Client: Which surface of this ester cyclase from the PVC group does my nanobody cover?

Target: MSEANKALVRRYYAEAMGDLSGIGQLVTNTFVDHHMPPDLPPGPEGVRRFFKDVLGGIFSGLKIEIEFMLAEGDKVDCHFVVTVKHIGDFGDIKARGNVIHLPAISTFRIENGKLAEAWEIYDKDSLLQQMRA

Starting nanobody: QVQLQESGGGLVQPGGSLRLSCAASGDTSLIIIYGWYRQSPGKQRELVATITNGRPRNHVYSVKGRFTISRENAKNAWYLQMNSLKPEDTGVYYCHAADLFGRSSWGQGTQVTVSS

Backbone model:
């Protein structure tokens, strides 16, 4: 159970780094990430739009390296580092091609063998400093 | 600390047009999502249209081809052009702005009434 839930999170991030064609097998149709833009639909379509349209409009070369995961009950906590290149405007911050390395933590709730809910936390100040460097 | 102000609402006959405007002030430097929501009588607030990273989208199928969201470059303003209005478009329209850091701001709403 814990190892299966961790494997599900690994596959989620593998899809995020790829074309997301398999994401419908990994998340529920009502999947919500509480820290994704509020205009995204739930489920696989929201995930696809987030990675392809939202992040893909600002960043390129998404690399996710999982450092470790903790699992308990229906939750998985995932510590990872995101590496991206800044290629599109982020509000008033113009892209200058900086490479960004950003540690992050996600928590997922698993329901019936799929990801149902997620939360994210990361160092906003570090992200802004790296984009402005 | 983003403040939003809607304008352009009002009473219009079916088939008419309105242009809603949203002006943003305060700390707007990190906004990446510009939106319009509406709340029709007896219904929940629903997302009508957004611009995310300069990309407009309609989120209510029945308004596709009739409503156009736009944003003026280098301005803290965005618009909802509403054409071919129908009675079912009646409601309070709210502008919305968001960033990736969980900051989200709402206007106070502007009434749109479509009736003969």
């Amino acid at each position: 159970m814990s190892e299966a839930n961790k494997a599900l999170v690994r596959r989620y991030y593998a899809e995020a780094m790829g074309d997301l064609s398999g994401i419908g097998q990994l998340v529920t149709n009502t999947f919500v990430d509480h820290h994704m833009p509020p205009d995204l639909p739930p489920g696989p379509e929201g995930v696809r739009r987030f990675f392809k349209d939202v992040l893909g409009g600002i960043f390129s070369g998404l690399k996710i390296e999982i450092e470790f995961m903790l699992a308990e009950g229906d939750k998985v906590d995932c510590h990872f580092v995101v590496t991206v290149k800044h290629i599109g405007d982020f509000g008033d911050i113009k892209a200058r091609g900086n490479v960004i390395h950003l540690p992050a933590i996600s928590t997922f709730r698993i329901e019936n063998g799929k990801l149902a809910e997620a939360w994210e936390i990361y160092d906003k100040d570090s992200l802004l400093q790296q984009m402005r460097a | 600390q983003v403040q939003l102000q809607e304008s352009g609402g009002g009473l219009v006959q079916p088939g008419g047009s309105l242009r809603l405007s949203c002006a943003a002030s305060g700390d707007t430097s990190l906004i990446i999502i510009y939106g319009w929501y509406r709340q029709s009588p007896g219904k929940q607030r629903e997302l009508v249209a957004t611009i995310t990273n300069g990309r407009p989208r309609n989120h209510v199928y029945s308004v596709k081809g009739r409503f156009t969201i736009s944003r003026e470059n280098a301005k803290n303003a965005w618009y909802l052009q509403m054409n071919s209005l129908k009675p079912e478009d009646t409601g309070v329209y709210y502008c919305h702005a968001a960033d990736l850091f969980g900051r989200s701001s709402w206007g106070q709403g502007t009434q749109v009434t479509v009736s003969s």

Consultant: It covers the target's P37–D39 loop, the helical stretch from R49 to I58, and a largely hydrophobic patch around F90, Y122 and L128. Numbering is sequential along each chain, without an antibody scheme. All structures, and all verdicts on binding, are computed rather than measured.

Client: Estimate how S29M and I32E in CDR1, T50S in CDR2 and F101D in CDR3 together affect binding.

Consultant: They likely impair it severely, and no reliable complex emerges. Originally, binder S29 and T50 hydrogen-bond to target D92 and D39, I32 touches target F90, and F101 lies against target F90, Y122, K124, L127 and L128. Acids probably suit those greasy surfaces poorly, but no single substitution can be blamed.

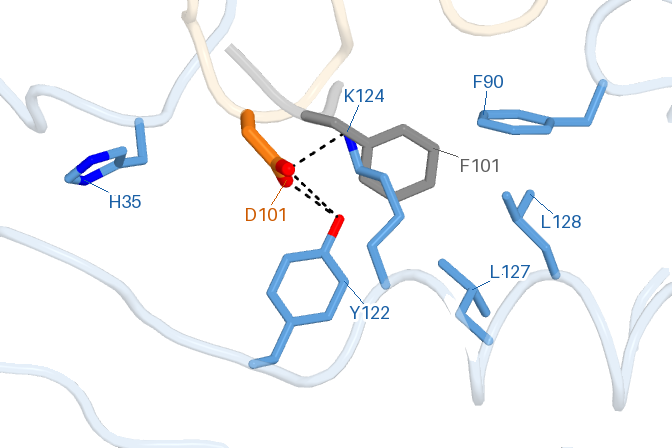
F101D near target F90, Y122 and L128, with the old side chain gray, the new one orange and target residues blue. In every panel, a dashed line is a polar contact in that particular model; the text counts only contacts that most of the models share.

Client: Evaluate the effect of L100I, in CDR3, on affinity.

Consultant: Predicted affinity falls sharply, leaving no trustworthy pose. Binder L100 rests on target P37 and F90. Isoleucine is equally hydrophobic but branches nearer the backbone, so shape seems to matter.

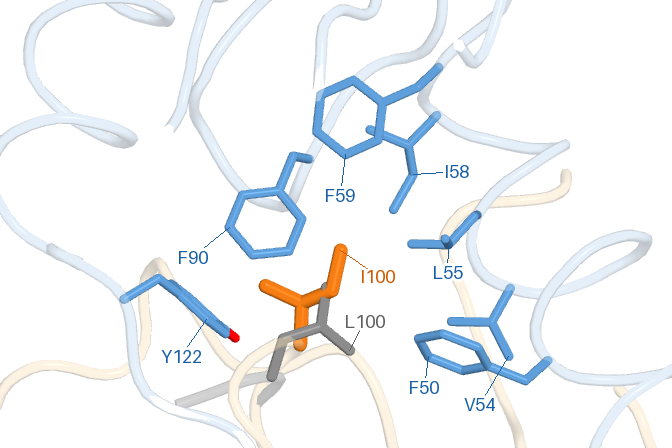
L100I among target V54, L55, I58 and F90.

Client: Does L30R, in CDR1, cost us anything?

Consultant: Yes, much of the predicted binding is lost. Binder L30 contacts target F90, I93 and L128. Arginine puts a charge at that hydrophobic site, but without a credible pose the cause stays uncertain.

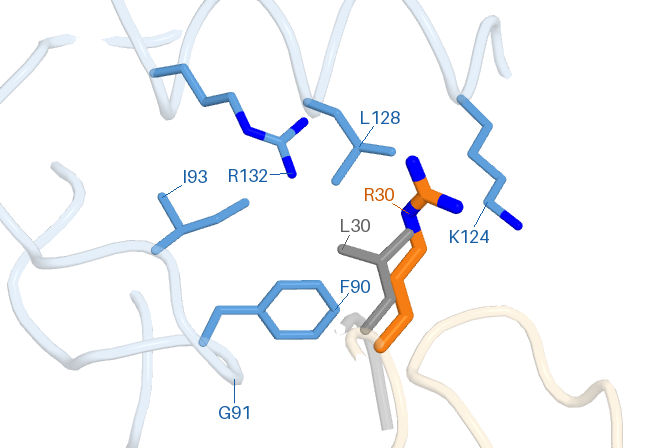
L30R near target F90, I93, L128 and R132.

Client: Does S29D compromise recognition?

Consultant: Yes, modelled recognition suffers. The aspartate forms a salt bridge with target R132 but gives up serine's backbone hydrogen bond to target D92, while binder F101 leaves target F90 and L128. The ion pair apparently cannot repay those losses.

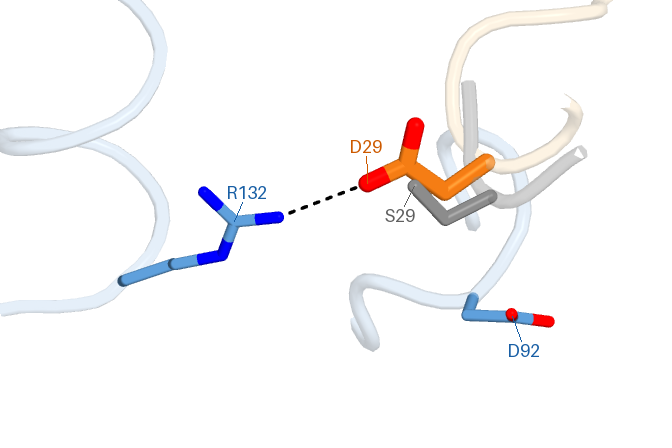
S29D beside target D92 and R132.

Client: Do I32L and R57K, in CDR1 and CDR2, weaken binding?

Consultant: Yes, they are predicted to. Leucine keeps target F90 and adds I58, but lysine lacks arginine's salt bridge to target D53 and remains near the positive target R49. Binder T50 and T52 also lose their hydrogen bonds to target D39, so lost polar contacts may outweigh the extra packing.

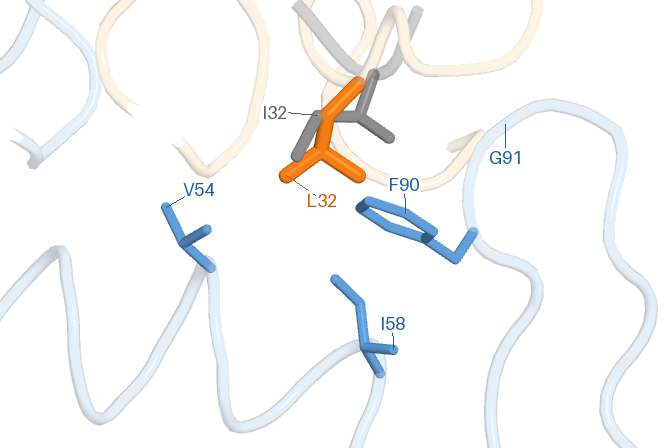
I32L near target I58 and F90.

Client: Is the mutant with I32V and, in CDR2, T52I a weaker or stronger partner?

Consultant: Neither, by the predictions, so the starting design remains the running best. Valine still touches target F90. Isoleucine trades threonine's hydrogen bond to target D39 for packing on D53, and keeps V54. Binder T50 also releases D39, but binder Y37 and H96 bond to it instead, perhaps evening things out.

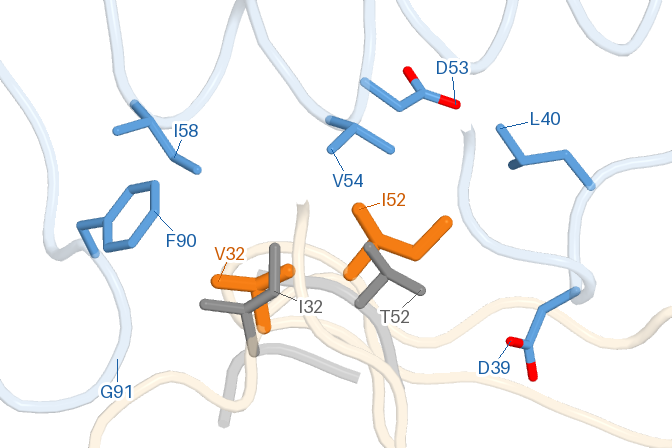
T52I and I32V with target D39, D53, V54 and F90.

Client: Estimate whether T50R with L100V improves, impairs or maintains binding.

Consultant: It likely impairs it greatly, with no dependable pose. Arginine replaces a small hydrogen-bond partner of target D39, and valine shortens the side chain resting on target P37 and F90. Either could be responsible.

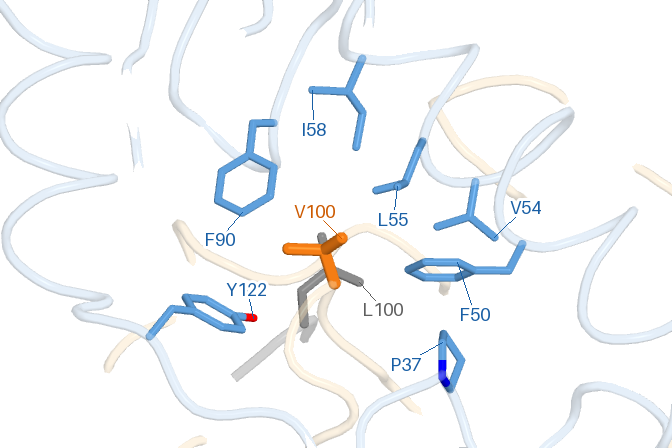
L100V near target P37, V54 and F90.

Client: What is the effect of S29R on affinity?

Consultant: Computed affinity decreases. Arginine keeps the backbone bond to target D92 but sits near target R132, where repulsion is plausible. Binder T50 and T52 also lose their bonds to target D39. Neither charge at this position matches serine.

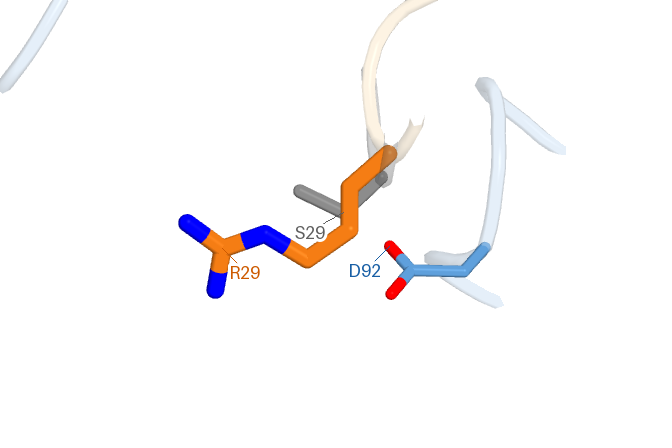
S29R beside target D92.

Client: Does T50R alone cost any binding?

Consultant: Yes, the predicted loss is large, and no convincing complex forms. Threonine both touches and hydrogen-bonds to target D39. Arginine could pair with that acid in principle, but may be too long, or too near target R49.

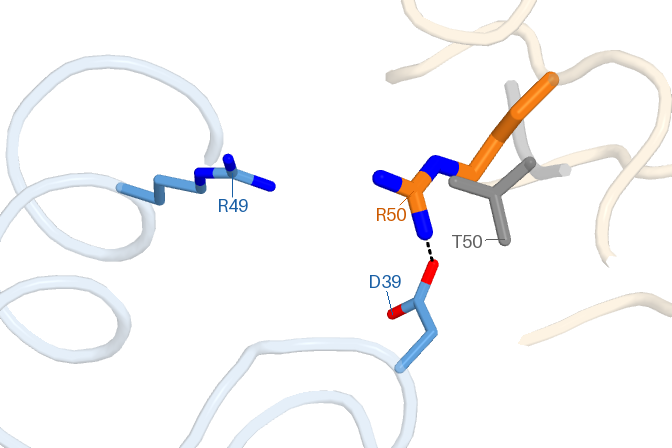
T50R with target D39 and R49.

Client: Does I33A, in CDR1, compromise recognition?

Consultant: Yes, modelled recognition is badly compromised, with no settled pose. Binder I33 leans on target P37. Alanine's methyl probably cannot fill that space, and may also support the binder's loop less well.

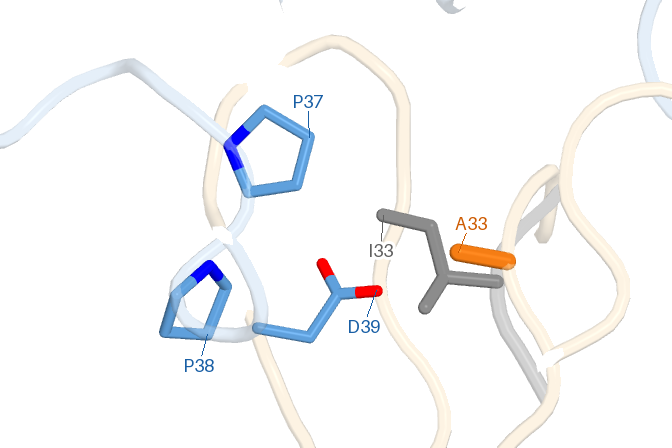
I33A beside target P37, P38 and D39.

Client: Do N58W in CDR2 and A98S in CDR3 weaken binding?

Consultant: No, they are predicted to strengthen it, and this mutant becomes the running best. Binder position 58 makes no lasting contact before or after. At 98, alanine touches target P38, whereas serine touches P37 and hydrogen-bonds to D39. Binder Y37 and H96 also bond to that acid, replacing T50 and T52. This network may explain the gain, though neither substitution is tested alone.

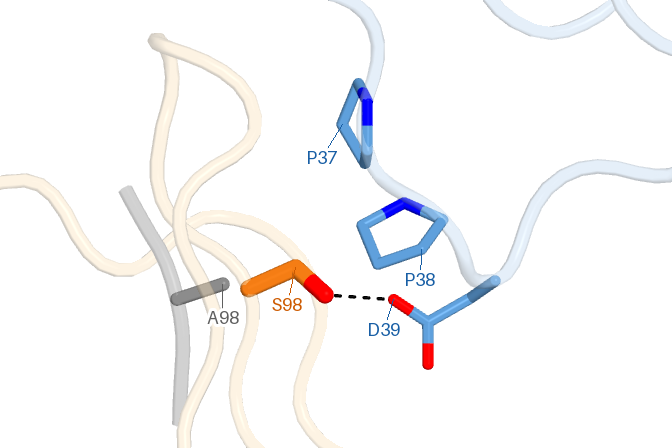
A98S beside target P37, P38 and D39.

Client: With T52I added to that design, is it a weaker or stronger partner?

Consultant: Stronger, according to the predictions, so T52I joins the running best. Threonine now touches only target V54, while isoleucine covers D53 too, and binder F101 gains contact with target F90. With D39 served elsewhere, the hydroxyl is presumably dispensable. The earlier tie involves both I32V and a different background.

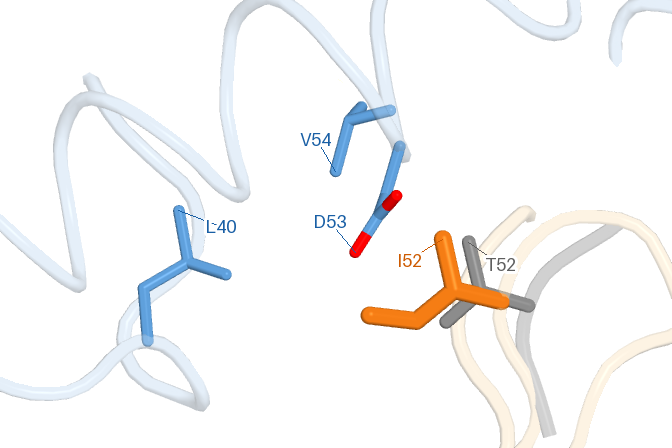
T52I near target L40, D53 and V54.

Client: Estimate what P56S, in CDR2, does to binding.

Consultant: It likely impairs it. Proline makes no steady contact, and serine adds hydrogen bonds to target R49 and D53. However, binder R57 loses its salt bridge to D53, and binder L30 shifts from target L128 to I93. The new bonds may simply displace existing contacts.

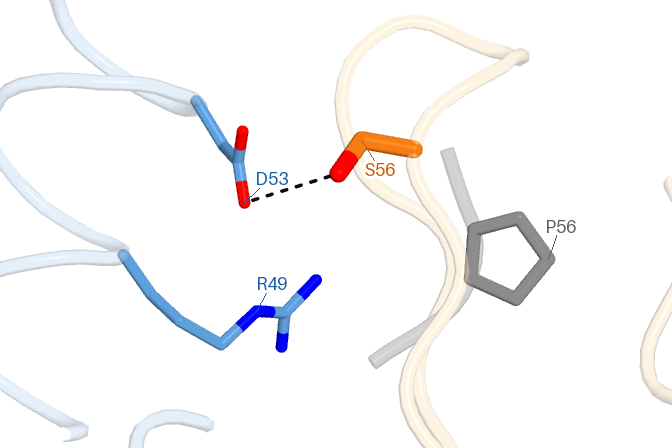
P56S with target R49 and D53, the old binder laid onto the new pose.

Client: Evaluate S98I, D99Q, L100F and G102S, all in CDR3.

Consultant: Predicted affinity decreases, and the binder shifts. Isoleucine touches target P37 but cannot keep serine's bond to D39. Leucine at 100, by now against target F50, L55 and F90, becomes a phenylalanine against F90, Y122, K124 and L128. Binder positions 99 and 102 make little contact either way, and binder S29 leaves target D92. The lost bond and displaced packing are both plausible causes.

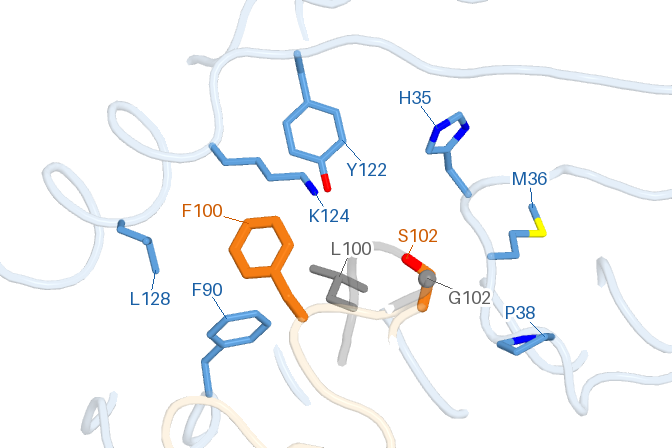
L100F and G102S with target H35, P38, F90 and Y122.

Client: Do I31S in CDR1, I52M, L100Y and G102L cost us anything?

Consultant: Yes, predicted binding drops steeply, and no pose is reliable. Binder I31 and G102 only graze the target, whereas I52 covers target D53 and V54, and L100 sits against target F50, L55 and F90. A bulky, more polar tyrosine may fit poorly there, but its effect is not isolated.

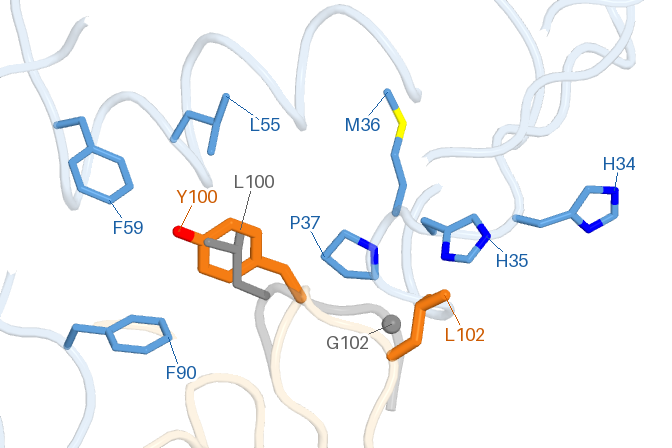
L100Y and G102L near target H35, P37, L55 and F90.

Client: Do L30R, P56S, R57T and, in CDR3, R103Q compromise recognition?

Consultant: No, modelled recognition improves, and all four enter the running best. Binder R30 keeps target F90, loses L128 and forms a salt bridge with D92, despite nearby R132. Binder S56 hydrogen-bonds to target R49 and D53, while T57 gives up the salt bridge to D53. Q103 removes a positive charge near target K124. L30R and P56S each fare worse alone in earlier backgrounds, so context evidently matters. Perhaps serine works once R57 no longer competes for D53, but no one substitution can take the credit.

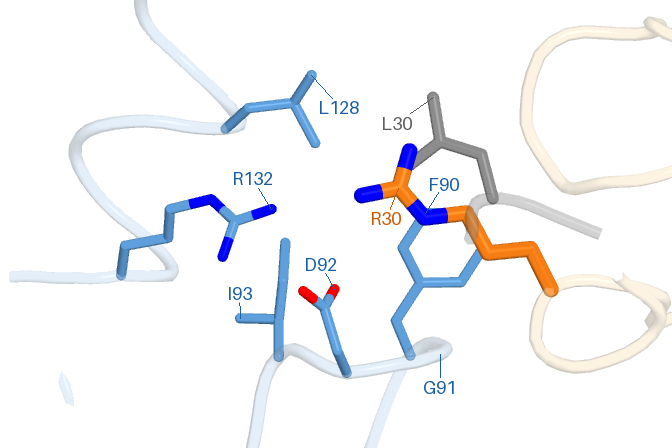
L30R near target F90, D92, L128 and R132.

Client: Which design is best overall?

Consultant: That last mutant, carrying L30R, T52I, P56S, R57T, N58W, A98S and R103Q. It is predicted to bind far better than the start, with a confidently modelled interface.

Final nanobody: QVQLQESGGGLVQPGGSLRLSCAASGDTSRIIIYGWYRQSPGKQRELVATIINGRSTWHVYSVKGRFTISRENAKNAWYLQMNSLKPEDTGVYYCHASDLFGQSSWGQGTQVTVSS

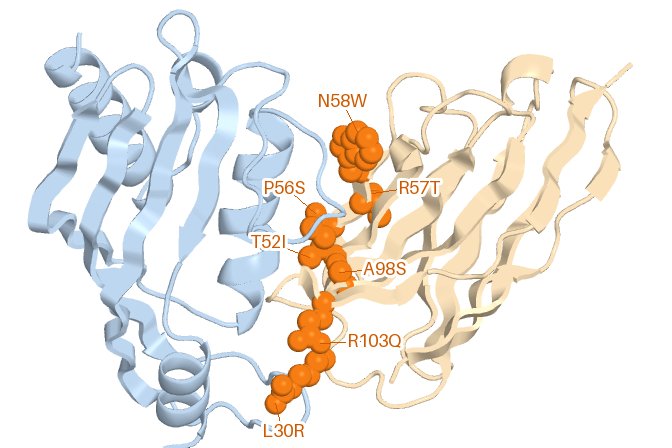
The final complex, target pale blue and binder pale orange, with side chains that differ from the start as orange spheres.

Client: So what does this target want from a binder?

Consultant: The predictions favor hydrophobic cover around target F90, from binder I32, L100 and F101, and isoleucine at binder 33 against target P37. Target D39 suits neutral hydrogen-bond partners, here binder Y37, H96 and S98. Along the helix, they favor binder I52 on target V54, and S56 bonding to target R49 and D53 when accompanied by the final substitutions. Binder W58 ends up against target P41, E45 and R49.

They disfavor either charge at binder 29, alanine at 33, arginine at 50, and every tested design that replaces L100. Arginine at 30 and serine at 56 are favored only in the final combination, so judge each new polar contact by what it displaces.